The starting design was an 80-residue helical minibinder, modelled against a bacterial adenylylsulfate kinase. Structures and outcomes alike were computed, and each effect on binding reflects a prediction model's judgment of the interface, not a measurement.

Target sequence: MLLILGGLPGSGKTTIAKALARRLAAAHIRIDSIEQALLHSGETEKVETAGYAIAWAVAADCLRAGATVIADSVNPIALTRDAWRAVAADTGRRALEIEVVCSDPAEHRRRVETRTADIPGHVQPVWAEVVGREYEPWTSADLVIDTASTTIDAAVNEIVARLQD

Starting design: MSEEEREELEKAFEELKDYAEEKDKKEELTEEDEEKIRELSEKYREARKKAGVKAMSFDEMKLLLLVMKLLRRARKQRAQ

Predicted starting complex, target first:
């Protein structure tokens, strides 16, 4: 099964993804990790779409092997969301689309401004970059988690319950 | 999917592909270039939805990578 996560930086998306990965023993495929590895390799100074191509290929291999996969990226536009759905369809696996938001602007800003990188060398966005980010409405989301009103544990329990459908 | 839906999808794919490949040759994209890429992308997405197609061929995934590349390039230019 493919869990397609999306949401702006600081929404709590990756925190939920990590907790889900532990709970489900799932493969956590994180675009930021792939992009940082490409940059650190010295093979390129620009990471355009290579991280997505790698993520899609690795996800497909994991899904074909019967693993649950958590696709962790911002997913700001319909094209990336369509691509992840296609990965599930091409492997004959179910997909669940989960949008993570933080509806309290002050709390969202605080999280962006106070968090530290957990990926070596990753430069995190400043608040202006987060609010200026192009982000299309996610009308195809199966579930919307608002971390302003939901704990990480409650969010994980809700997602896991949805997998039982 | 009907024959008409298949033909519409194929035309939308080719139109987007031809436009994106042409614009990939340019170092800088205009605002009109970006708007047309988005328009053709939406036309392609609507054709897929109308046809009920969920899977993507290798060529379709490759096209999406190209479109994403162009859109990221255009956004970076606007930020500078």
């Amino acid at each position: 099964m493919l869990l397609i996560l999306g949401g702006l930086p600081g929404s709590g998306k990756t925190t939920i993804a990590k907790a889900l990965a532990r709970r489900l023993a799932a493969a956590h495929i994180r675009i930021d990790s792939i992009e940082q590895a490409l940059l650190h390799s010295g093979e390129t100074e620009k990471v355009e779409t290579a991280g997505y191509a790698i993520a899609w290929a690795v996800a497909a291999d994991c899904l074909r092997a019967g693993a649950t996969v958590i696709a962790d990226s911002v997913n700001p536009i319909a094209l990336t969301r369509d691509a992840w759905r296609a990965v599930a369809a091409d492997t004959g696996r179910r997909a669940l689309e989960i949008e993570v938001v933080c509806s309290d602007p002050a709390e969202h800003r605080r999280r962006v401004e106070t968090r530290t990188a957990d990926i070596p060398g990753h430069v995190q966005p400043v608040w202006a970059e987060v609010v200026g980010r192009e982000y299309e409405p996610w009308t195809s989301a199966d579930l919307v988690i608002d971390t302003a009103s939901t704990t990480i544990d409650a969010a994980v329990n809700e997602i896991v319950a949805r997998l039982q459908d | 999917m009907s024959e008409e839906e298949r033909e519409e999808l194929e035309k939308a794919f080719e139109e987007l592909k031809d436009y994106a490949e042409e614009k990939d040759k340019k170092e800088e994209l205009t605002e009109e270039d970006e708007e047309k890429i988005r328009e053709l992308s939406e036309k392609y997405r609507e054709a897929r939805k109308k046809a009920g197609v969920k899977a993507m061929s290798f060529d379709e995934m490759k096209l999406l990578l190209l479109v994403m590349k162009l859109l990221r390039r255009a956004r970076k230019q606007r930020a500078q």

The binder's third helix laid Met61, Leu64, Leu65, Val67 and Met68 across a largely nonpolar target surface that included Tyr52, Trp56, Leu79, Thr80 and Ala83. Around this patch, binder Arg38 and Arg75 paired with target Glu134, Arg45 with target Asp82, and Arg72 with target Glu35. Binder Met56, in a loop, made a backbone hydrogen bond to target Asp90. Each round mutated the best design so far, called the reference, and was compared with it.

## Round 1: Lys69Glu

Lys69Glu, in the third helix, was computed to be unfavorable. The lysine had rested against target Glu48, whereas the glutamate only grazed Glu48 and Thr49, and binder Arg72 lost its hydrogen bond to the Glu48 backbone. An acid was probably a poor neighbor for this acidic loop. Lys69 stayed.

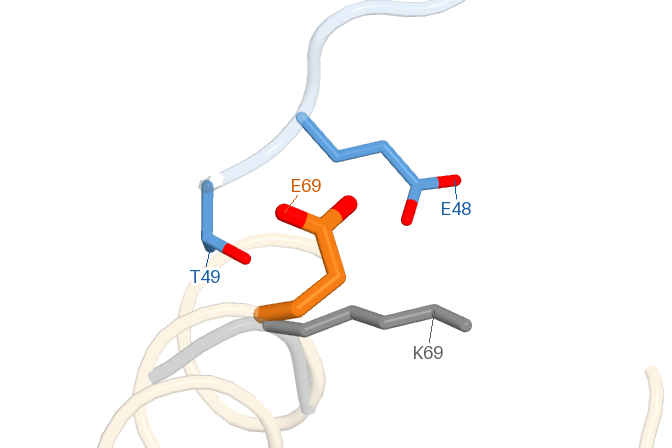
Lys69Glu near target Glu48 and Thr49, with the old side chain in gray, the new one in orange and target residues in blue. Throughout, dashed lines are the polar contacts of just the one model drawn; the description keeps to bonds found in a majority of the models.

## Round 2: Arg72Gln

Arg72Gln, one turn farther along, was predicted to be damaging. The arginine had formed a salt bridge with target Glu35 and a hydrogen bond to the backbone of target Glu48. The shorter, neutral glutamine kept neither and merely brushed target Pro76 and Glu134. Losing those links may have mattered in this particular pose, and the mutation was dropped.

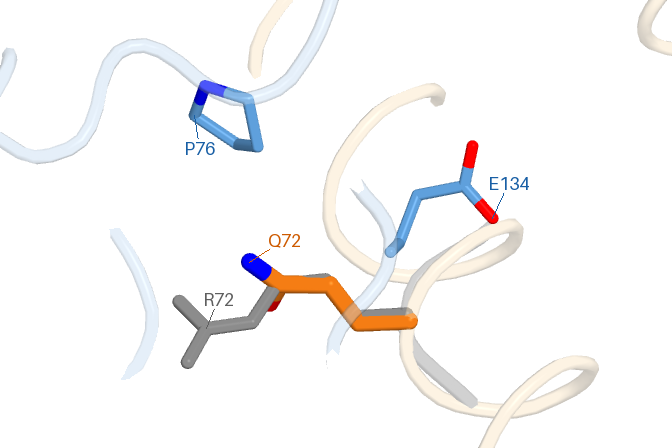
Arg72Gln with target Pro76 and Glu134, the old binder overlaid on the new pose.

## Round 3: Lys54Tyr

In the loop before the third helix, Lys54Tyr was computed to be strongly unfavorable. Both side chains made only glancing contact with target Ala86 and Ala89. Elsewhere, binder Met56 lost its hydrogen bond to target Asp90 and binder Met68 left target Trp56, but these shifts did not clearly explain so large a penalty. The lysine was retained.

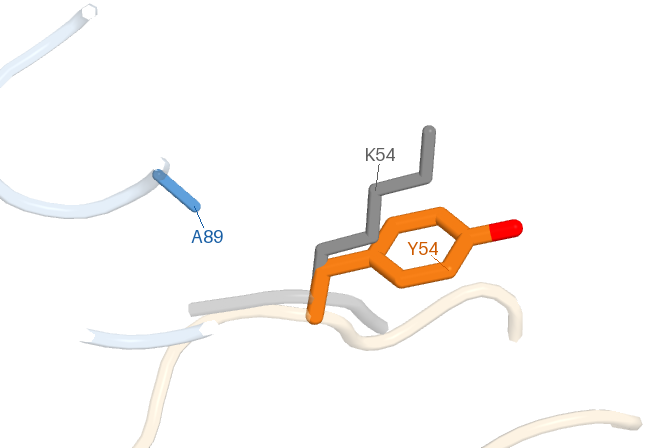
Lys54Tyr beside target Ala89.

## Round 4: Glu60Met

Glu60Met, early in the third helix, was predicted to be damaging. Neither residue had a lasting contact with the target, so the interface offered no explanation. The starting design remained the reference.

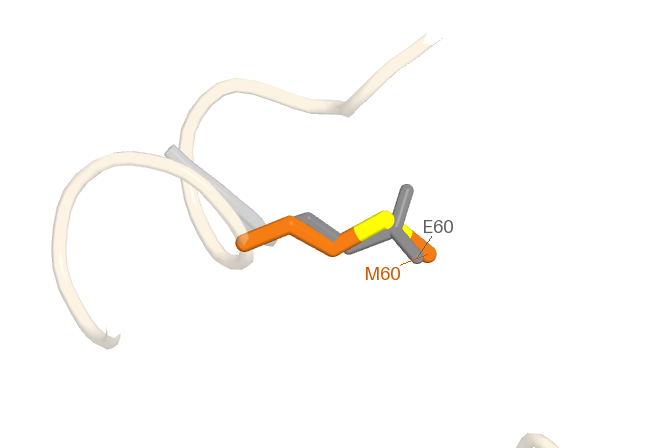
Glu60Met, with no target residue near enough to be drawn.

## Round 5: Met68Leu

Met68Leu, in the middle of the nonpolar face, was computed to be favorable. Methionine had touched target Thr49, Tyr52, Trp56 and Thr80, and leucine kept all but Trp56. The gain therefore seemed to come from fit: leucine is similarly hydrophobic but has less flexibility to give up on burial. This variant became the reference.

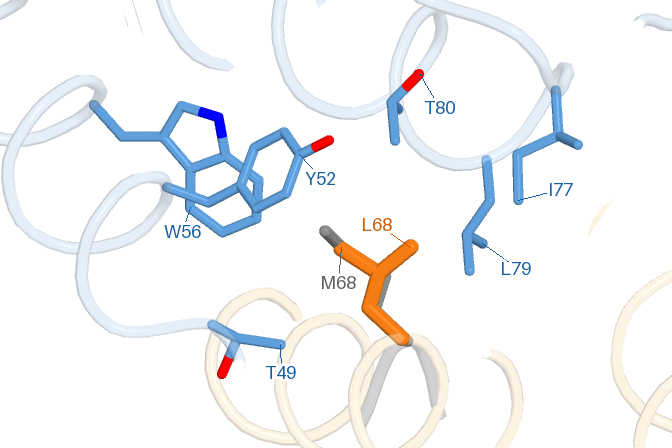
Met68Leu among target Thr49, Tyr52, Trp56, Ile77, Leu79 and Thr80.

## Round 6: Arg38Ile

Arg38Ile, in the second helix, was predicted to be severely damaging. The salt bridge to target Glu134 disappeared, and isoleucine found no stable contact in its place. Binder Glu34 also came close to Glu134, setting acid against acid. The short, branched side chain apparently lacked the reach to engage this part of the target, and Arg38 was kept.

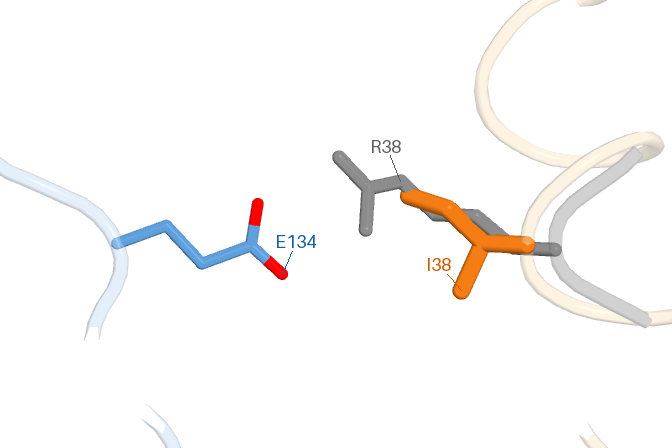
Arg38Ile and target Glu134.

## Round 7: Leu65Ile, Val67Tyr and Arg72Glu

Together, Leu65Ile, Val67Tyr and Arg72Glu were computed to be highly unfavorable. Position 65 moved from target Ala53 and Trp56 to Thr49 and Tyr52, while Tyr67 added target Ile77 to the valine's contact with Leu79. Glu72 paired with target Arg133, abandoning the arginine's links to Glu35 and Glu48. The new contacts evidently did not compensate, although no single third-helix mutation could be blamed. All were discarded.

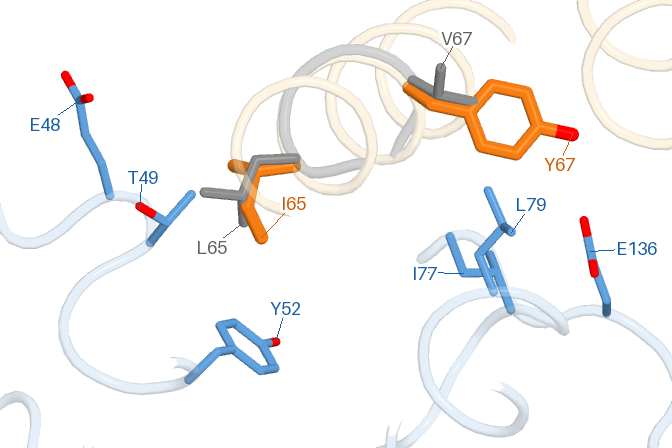
Leu65Ile and Val67Tyr with target Glu48, Thr49, Tyr52, Ile77, Leu79 and Glu136, the old binder overlaid on the new pose.

## Round 8: Glu27Lys, Leu65Phe and Leu68Lys

The combination of Glu27Lys, Leu65Phe and Leu68Lys was predicted to be very damaging. The variant could not be placed reliably on the target, so its contacts were unknown. Glu27 had sat in a loop away from the interface, but Leu65 had met target Ala53 and Trp56, and Leu68 target Thr49, Tyr52 and Thr80. Extra bulk and a buried charge in that patch were plausible causes, neither tested alone. The reference stood.

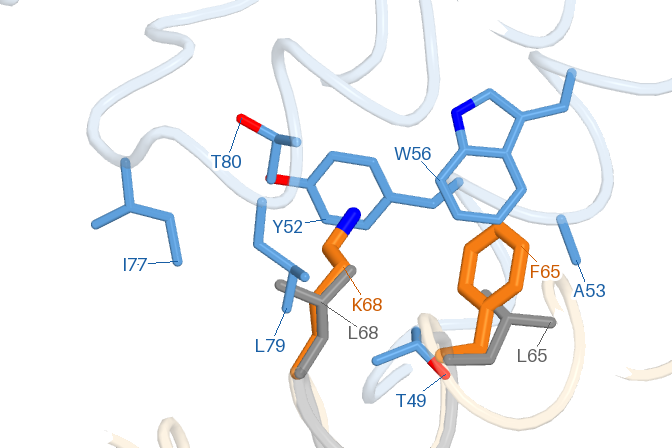
Leu65Phe and Leu68Lys laid onto the earlier pose, with target Thr49, Tyr52, Ala53, Trp56, Ile77, Leu79 and Thr80.

## Round 9: Arg45Leu and Met56Arg

Arg45Leu in the second helix and Met56Arg in the loop were predicted to be tolerated, with no clear net effect. Leu45 lay against target Ala78, Leu79 and Asp82, giving up the Asp82 salt bridge but also the repulsion from target Arg85. Binder Arg48 took over the pairing with Asp82, which may have cushioned the loss. Arg56 reached target Trp56 and preserved the Ala86 contact and the backbone bond to Asp90. The pair was not adopted.

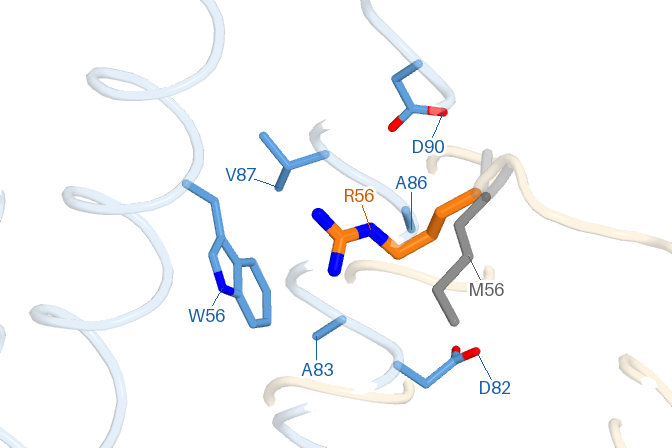
Met56Arg with target Trp56, Asp82, Ala83, Ala86, Val87 and Asp90.

## Round 10: Leu64Val and Arg75Gln

Leu64Val with Arg75Gln, both in the third helix, was predicted to be advantageous. Although smaller, valine added target Trp56 and Thr80 to the leucine's contacts with Leu79 and Ala83, suggesting closer seating. Arg75 had by now been lying near the like-charged target Arg133, and glutamine touched that residue without the repulsion. Binder Arg38 gained a salt bridge to target Glu136, while Arg72 lost its bridge to target Glu35. Either mutation could have supplied the benefit, and both were carried forward.

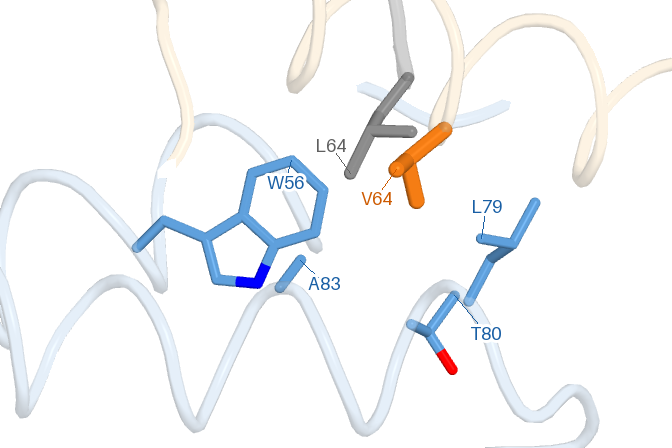
Leu64Val against target Trp56, Leu79, Thr80 and Ala83.

## Round 11: Arg38Met, Arg45Glu and Leu71Ile

Arg38Met, Arg45Glu and Leu71Ile were computed to be neutral as a set. Met38 lost the salt bridges to target Glu134 and Glu136 but, unlike the earlier isoleucine, still touched the target, at both acids and Ile77. Length may thus have counted here as well as charge. Glu45 traded its salt bridge from target Asp82 to Arg85, with binder Arg48 again pairing with Asp82. Position 71 shifted from target Ile77 to Glu134. Gains and losses may have cancelled, and the reference was unchanged.

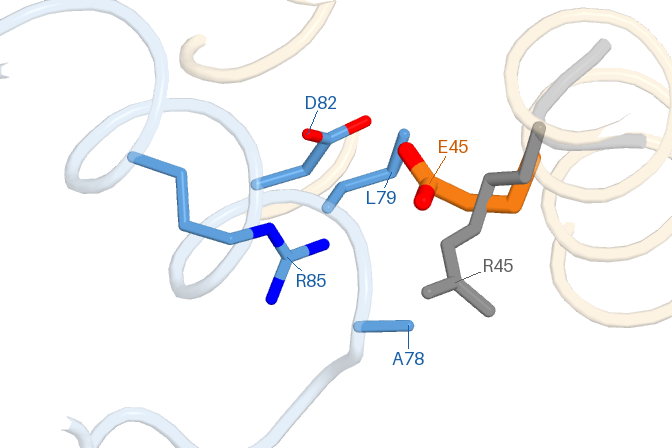
Arg45Glu with target Ala78, Leu79, Asp82 and Arg85.

## Round 12: Arg72Gln

Applied to the current reference, Arg72Gln was predicted to be tolerated, with essentially no change. Here the arginine already lacked its bridge to target Glu35 and sat near target Arg133. Glutamine, which only skimmed target Glu48 and Thr49, removed that repulsion along with the hydrogen bond to the Glu48 backbone. This more even trade could explain the difference from round 2. Arg72 remained.

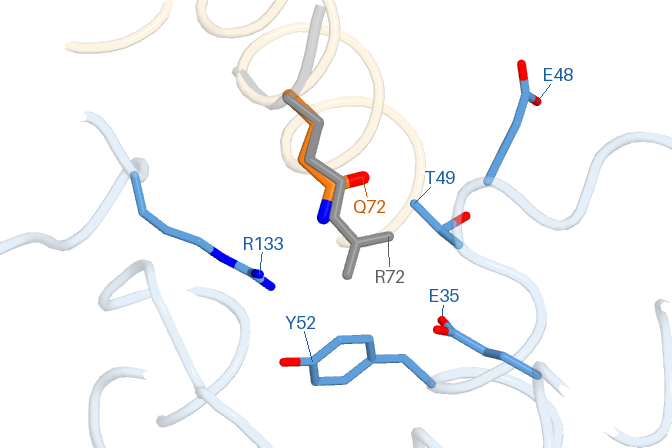
Arg72Gln with target Glu35, Glu48, Thr49, Tyr52 and Arg133.

## Round 13: Glu34Arg, Ala55Val and Ala79Leu

Jointly, Glu34Arg, Ala55Val and Ala79Leu were computed to be favorable. In the second helix, Arg34 turned a repulsion from target Glu134 into a salt bridge. In the loop, Val55 settled against target Ala89 and Asp90, which alanine had scarcely reached. At the end of the third helix, the binder's new Leu79 met target Glu129, where alanine had made no lasting contact. Each change was a plausible contributor, and all three entered the reference.

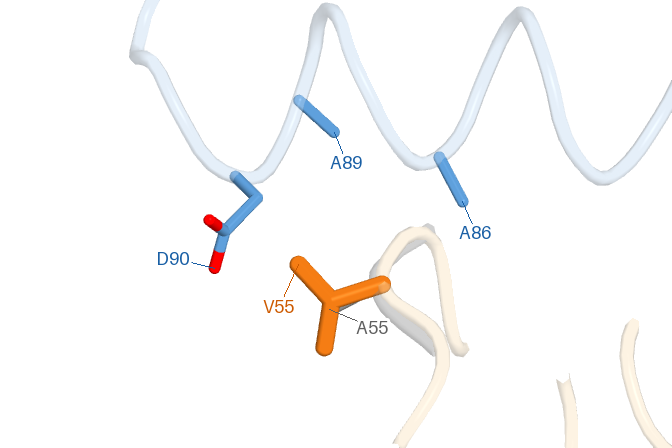
Ala55Val with target Ala86, Ala89 and Asp90.

## Round 14: Leu71Phe

Leu71Phe, in the third helix, was computed to be neutral. The ring touched target Ile77 and Glu134, just as leucine had. Binder Arg72 regained its salt bridge to target Glu35, while Arg38 lost its own to target Glu136. The site seemed to have room for a larger group without rewarding it, and leucine was kept.

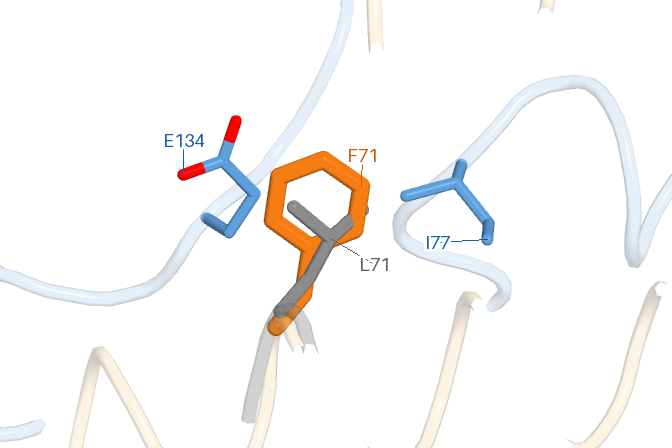
Leu71Phe beside target Ile77 and Glu134.

## Round 15: Leu65Met, Leu68Asn and Leu79Met

Leu65Met, Leu68Asn and Leu79Met, all in the binder's third helix, were together predicted to be damaging. Met65 kept target Thr49 and Trp56 and added Ala53, and Met79 still met target Glu129. Asn68 retained target Thr49, Ile77 and Thr80 but lost Tyr52. A polar amide in the nonpolar patch was a likely cost, though it was not isolated. None was carried forward.

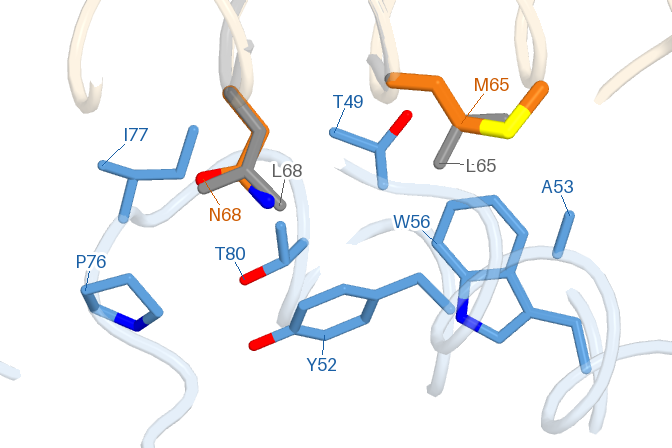
Leu68Asn and Leu65Met with target Thr49, Tyr52, Ala53, Trp56, Pro76, Ile77 and Thr80.

## Round 16: Arg72Tyr and Gln75Gly

Arg72Tyr with Gln75Gly was computed to be unfavorable. Tyr72 escaped the repulsion from target Arg133 but made no persistent contact. Gln75 had rested on Arg133 and hydrogen-bonded to the backbone of target Glu134, whereas glycine only came near target Gly132. Binder Arg78 also lost its salt bridge to Glu134. Glycine may additionally have loosened the helix, but the two mutations were not separated, and both were dropped.

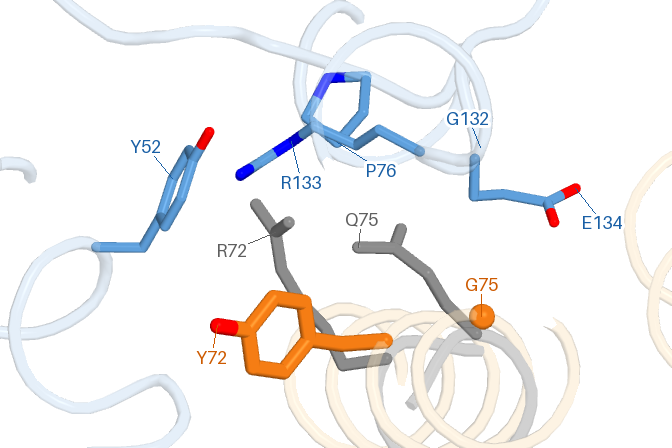
Gln75Gly and Arg72Tyr with target Tyr52, Pro76, Gly132, Arg133 and Glu134.

## The resulting design

The best design came from round 13 and carried Glu34Arg, Ala55Val, Leu64Val, Met68Leu, Arg75Gln and Ala79Leu. It was predicted to be far better than the start, with a confidently modelled interface.

Final sequence: MSEEEREELEKAFEELKDYAEEKDKKEELTEEDREKIRELSEKYREARKKAGVKVMSFDEMKLVLLVLKLLRRAQKQRLQ

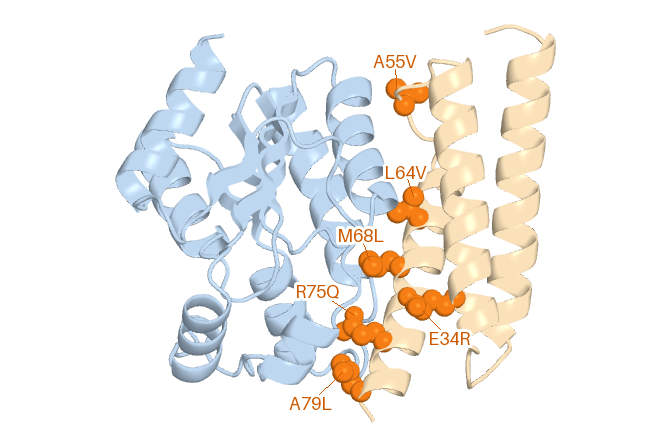
The whole final complex, with the target in pale blue, the binder in pale orange and side chains that differ from the start as orange spheres.

## What the target wanted

The predictions favored a nonpolar stripe at binder positions 61, 64, 65, 67 and 68, covering target Thr49, Tyr52, Trp56, Ile77, Leu79, Thr80 and Ala83. Compact aliphatic residues suited it, with Leu68 the only improvement shown by a single mutation. Variants that put aromatic or polar groups into this stripe fared worse, although each carried several changes.

Facing target Glu134 and Glu136, the predictions favored long side chains, with arginine at binder positions 34, 38 and 78 in the best design. Neutral Gln75 fitted beside target Arg133, and binder Val55 and Leu79 extended the edges of the interface, each adopted as part of a group. Binder positions 45 and 71 appeared permissive, and the value of Arg72 depended on its surroundings.

The clearest things to avoid were isoleucine at binder position 38 and glutamate at 69, next to target Glu48. Tyrosine at 54 and methionine at 60 were also disfavored, a reminder that residues with little or no target contact could still affect predicted binding.